Our target is a DUF1841 domain-containing protein from Myxococcota. The site is a largely hydrophobic helical surface, with charged residues at its edge and a loop alongside.

Target sequence: MTIKDYDVANPPSPEDWLAMDEGARIEAVREAHERTRSPTGQNAIAHATIHVIVESRLAEGHTAVVSAYDRFRAAGIDRHTTIHALASVVTRHIMAVLEQQAAFDQDAADRDFETLDPAAFRRKR

Starting nanobody: QVKLEESGGGLVQAGGSLRLSCAASGSTSRILSMGWFRQAPGKEREFVADIRLDEGNTYYADSVKGRFTIYRDNYKNTVYLQMNSLKPEDTAVYYCNAFELASLRSYWGQGTQVTVSS

Numbering runs sequentially along each chain, without an antibody scheme. All structures and binding changes here are computational predictions, not measurements.

At the outset, the binder's CDR3 residues F99, L101 and L104 meet on the target's I94. Binder L32 and R52 touch target L98, while framework F37 and F47 rest against target Q101.

## Variant 1

Once D54->E, L101->I and L104->H are introduced, the predicted interaction weakens sharply. No reliable pose emerges. Binder L104 had lain against target I53, I94 and F104, so a polar histidine may suit that greasy patch poorly, though the other edits could contribute.

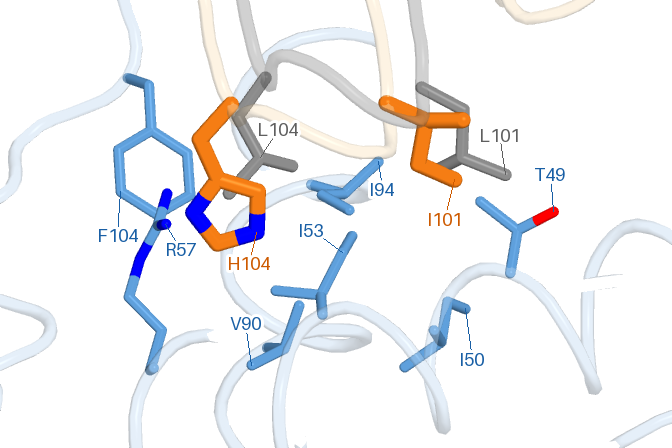
L104->H and L101->I near target I53, I94 and F104, with old side chains gray, new ones orange and target residues blue. Here and below, any dashes link polar atoms that lie close in one sampled model; the text counts only contacts that most of the models share.

## Variant 2

Think of R52->K with A102->L as a predicted downgrade. The new leucine reaches target E22, I26 and T49, which alanine hardly did. But lysine loses arginine's hydrogen bond to the backbone of target L98, and binder L101 leaves target A46. Those losses may outweigh the added packing.

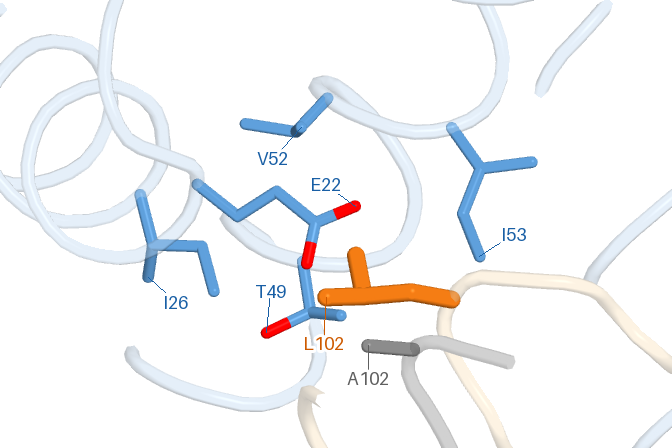
A102->L near target E22, I26 and T49.

## Variant 3

Now the binder receives L32->Q and D54->N, and the computed outcome is a steep decline. The model cannot place it with confidence. Binder D54 only grazed target N43, so the likelier cost is putting a polar amide where L32 covered target L98.

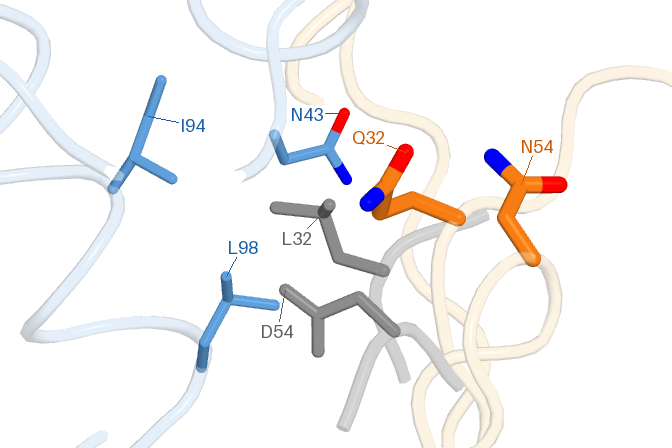
L32->Q and D54->N near target N43, I94 and L98.

## Variant 4

The binder bearing T28->A, D54->Q and F99->W is predicted to stick far worse than the working design. The first two positions had little contact, whereas binder F99 sat against target I94 and V97. Tryptophan may be too bulky there, but without a dependable pose we can only infer that.

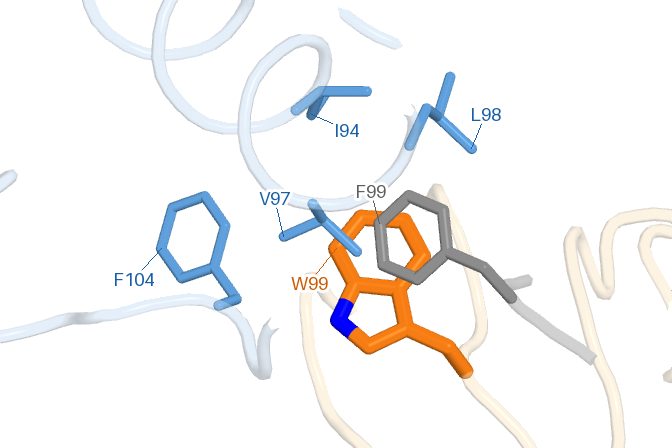
F99->W near target I94, V97 and L98.

## Variant 5

With L32->W, S33->V, L101->G and S106->L installed, we expect a much inferior binder. Its placement is uncertain. Glycine removes the side chain that covered target A46, T49 and I94, while tryptophan may crowd target L98.

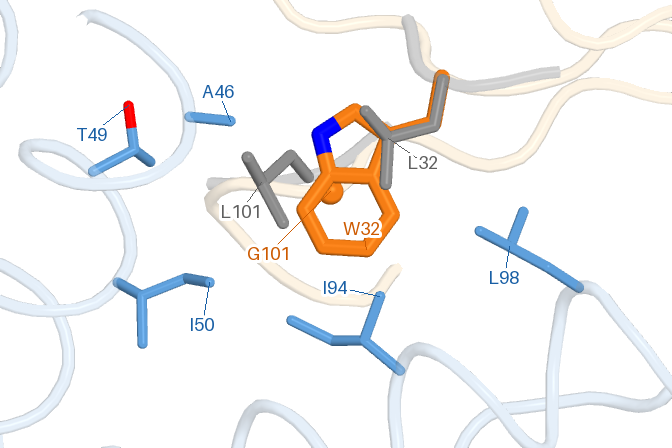
L32->W and L101->G, laid onto the earlier pose, near target T49, I94 and L98.

## Variant 6

Swapped into the working design, A102->L, S103->K, L104->W and S106->N boost predicted binding. The pose shifts. Binder W104 keeps leucine's partners and adds target R57, V90 and H93, suggesting room for a broad ring. Binder N106 hydrogen-bonds to the backbone of target F104, and K103 forms a salt bridge with target E22. Binder L102 touches target E22 and I26, its backbone bonding to target R57.

Binder L101 gives up target A46 and T49, while F37 moves from target Q101 to A103. We cannot divide the credit, and all four edits enter the working design.

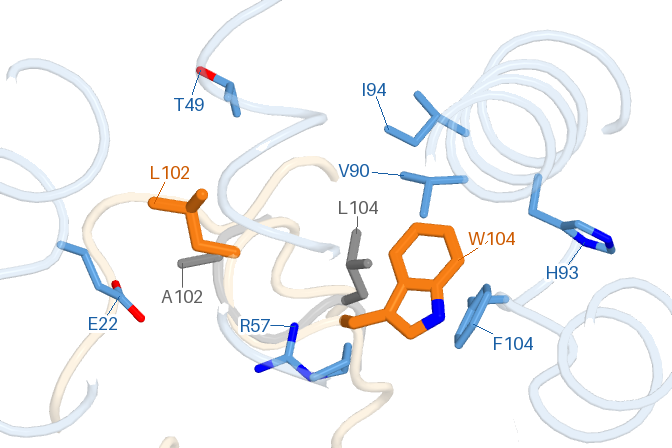
L104->W and A102->L near target E22, R57, H93 and F104, with the old binder laid onto the new pose.

## Variant 7

Once R30->L, E100->I and L102->S are introduced, the modelled interaction strengthens. Binder L30 now covers target E22 and I26, where arginine had no stable contact. I100 makes no lasting contact, but replacing glutamate removes a negative charge near target E22, plausibly easing repulsion. Binder S102 keeps the backbone bond to target R57. Although K103 loses its salt bridge, this becomes the working design.

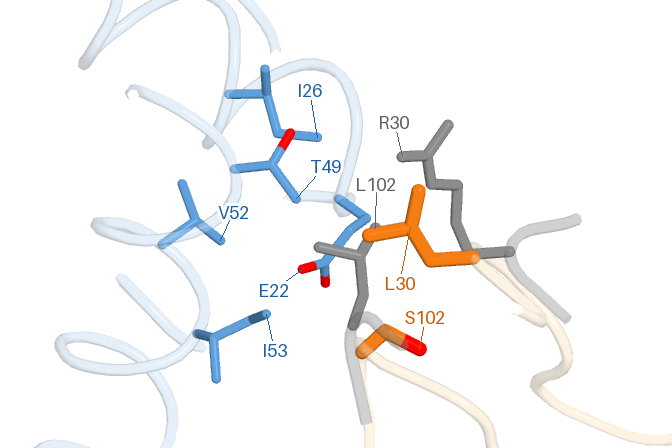
L102->S and R30->L near target E22 and I26.

## Variant 8

Think of S29->T with L101->I as a downgrade in predicted binding. Isoleucine branches closer to the backbone, and here it keeps target I94 but loses I53. Target E22 gains contacts with binder T29, S102 and K103 while losing L30. The extra polar bonds apparently cannot make up for the lost packing.

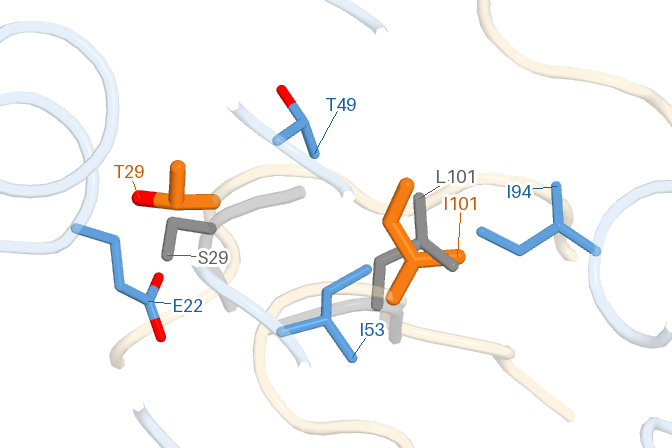
L101->I and S29->T near target E22, I53 and I94.

## Variant 9

We next make F99->W and K103->V, and the predicted outcome is a large decline. No convincing complex forms. Binder K103 only brushed target R57, whereas F99 lay against target V97 and F104, so suspicion again falls on the larger ring.

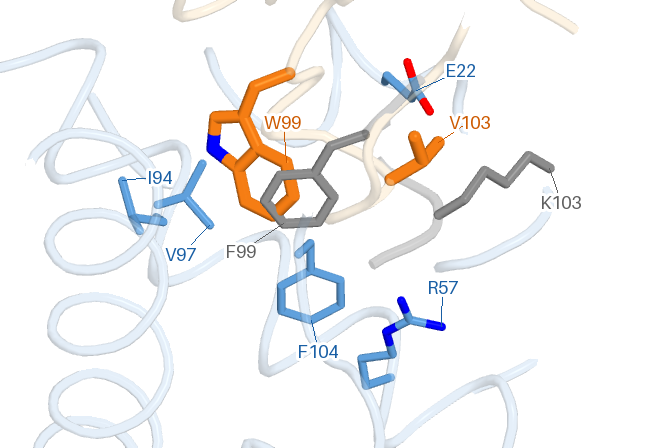
F99->W and K103->V near target R57, V97 and F104.

## Variant 10

The binder bearing L53->W and D54->A is expected to stick better than the working design. Neither CDR2 position touches the target consistently, before or after, so the contacts do not explain the gain. We carry both edits forward.

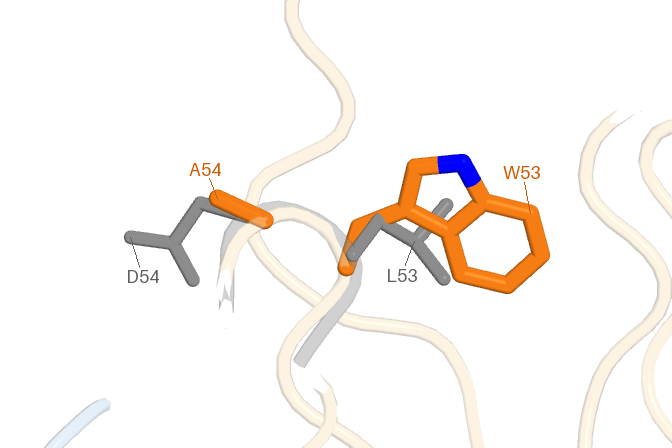
L53->W and D54->A, with no target residue close enough to be drawn.

## Variant 11

With S29->N, L32->G, F99->L and S102->K installed, the model predicts a far poorer binder. It finds no trustworthy pose. Binder L32 had spanned target I94, V97 and L98, so removing its side chain while shrinking F99 probably leaves that hydrophobic surface underfilled.

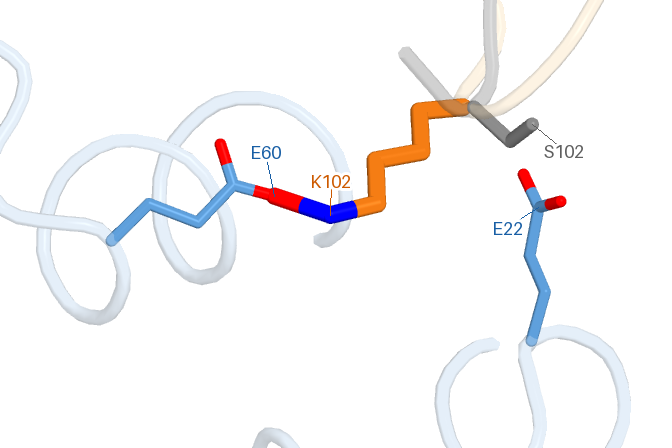
S102->K near target E22 and E60.

## Variant 12

Swapped in together, F99->W, S102->K, K103->V and W104->F severely impair predicted binding. The binding geometry is unresolved. Phenylalanine may not cover binder W104's broad footprint, but this variant also repeats both edits of variant 9, which could suffice.

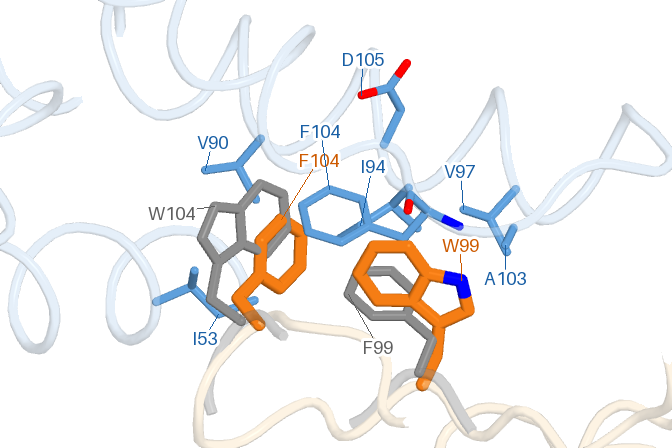
W104->F and F99->W, laid onto the earlier pose, near target I53, V90, I94 and V97.

## Variant 13

Once S29->K, L30->I, N97->V and W104->Y are introduced, the computed interaction weakens greatly. No pose is credible. Tyrosine offers a smaller ring and a hydroxyl where tryptophan met target I53, V90 and I94, and isoleucine may disturb the fit against target I26. Either could matter.

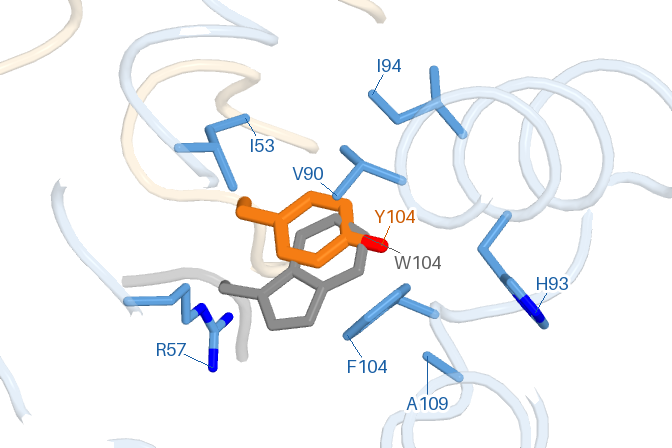
W104->Y near target I53, V90, I94 and F104.

## Variant 14

Think of I100->R with S102->L as a predicted step down. Binder R100 and K103 both gain salt bridges to target E22, and L102 adds target I26 and V52. Meanwhile, binder L30 loses target E22 and L32 loses target V97. Perhaps the larger CDR3 side chains displace CDR1.

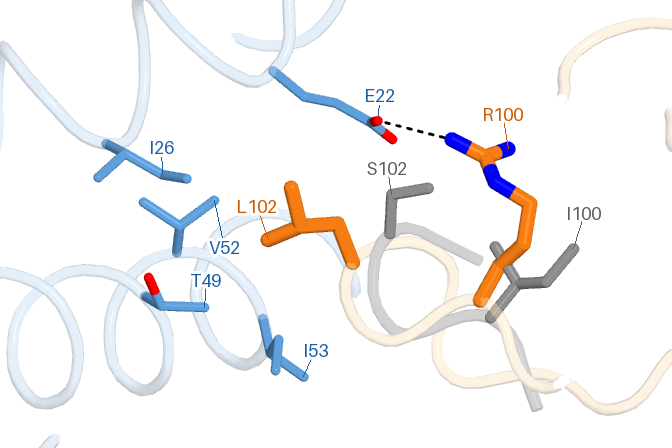
S102->L and I100->R near target E22, I26 and V52.

## Variant 15

The edits here are I100->R and N106->S, and the modelled outcome is a heavy decline. Arginine again pairs with target E22, and the same CDR1 contacts disappear. Serine loses asparagine's hydrogen bond and most of its contact with target F104, while binder L101 trades target I53 for T49. Despite new backbone bonds to target R57, the drop exceeds the previous one, suggesting that binder N106 matters.

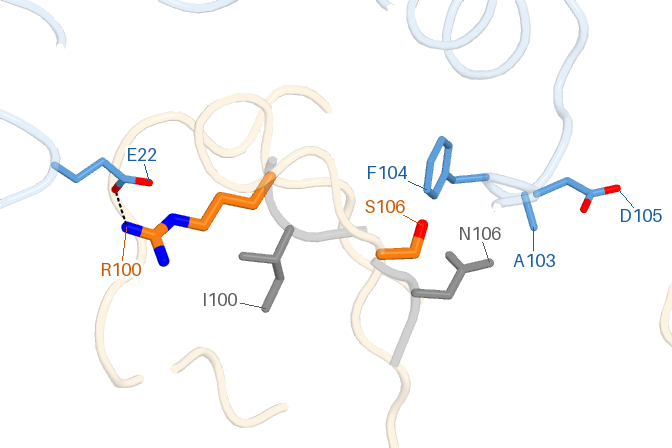
N106->S and I100->R near target E22 and F104.

## Variant 16

The binder bearing L30->F, L32->F, F99->V and N106->S is predicted to stick much worse than the working design. The model settles on no clear arrangement. Rings may crowd CDR1 against target I26 and L98, while the smaller valine and serine probably loosen the hold on target F104.

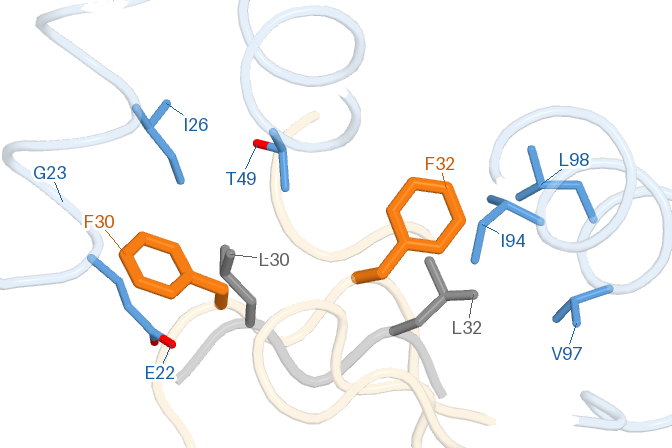
L30->F and L32->F near target I26, V97 and L98.

## What this target wants

The best design is variant 10, which accumulates the edits of variants 6, 7 and 10. It has a confidently modelled interface and far better predicted binding than the start.

Final sequence: QVKLEESGGGLVQAGGSLRLSCAASGSTSLILSMGWFRQAPGKEREFVADIRWAEGNTYYADSVKGRFTIYRDNYKNTVYLQMNSLKPEDTAVYYCNAFILSKWRNYWGQGTQVTVSS

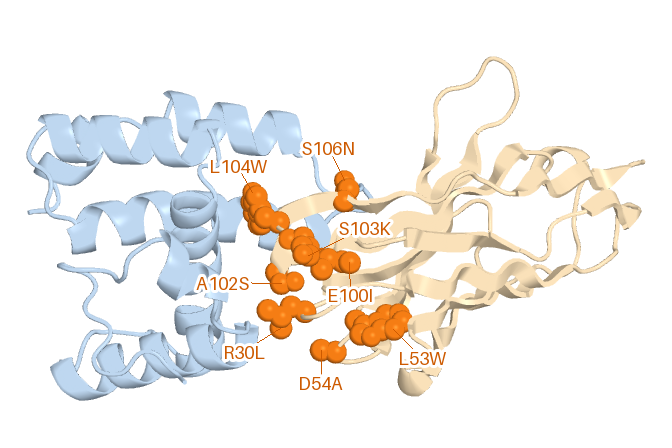
The final complex, with the target pale blue, the binder pale orange and side chains that differ from the start as orange spheres.

Edits always came in groups, so individual preferences remain inferences. The predictions favor close hydrophobic packing: binder W104 across target I53, R57, V90, H93, I94 and F104, with F99 against target V97 and F104. They favor leucine at binder positions 30, 32 and 101, covering target I26, the I94, V97 and L98 patch, and I53, respectively.

Around that core, they favor hydrogen bonds involving backbone atoms. Binder R52 reaches the backbone of target V97 and L98, N106 reaches that of target F104, and the backbone of S102 bonds to target R57. Framework F37, F47, Y60 and W108 hold the target loop from Q101 to A103. An uncharged residue is preferred at binder position 100, and W53 with A54 helps for reasons unseen.

The predictions argue against resizing binder F99, replacing L32 or L101, shrinking W104 and shortening N106. They also discourage trading packing for salt bridges to target E22, since added charge pairs repeatedly accompany weaker predicted binding when other contacts slip.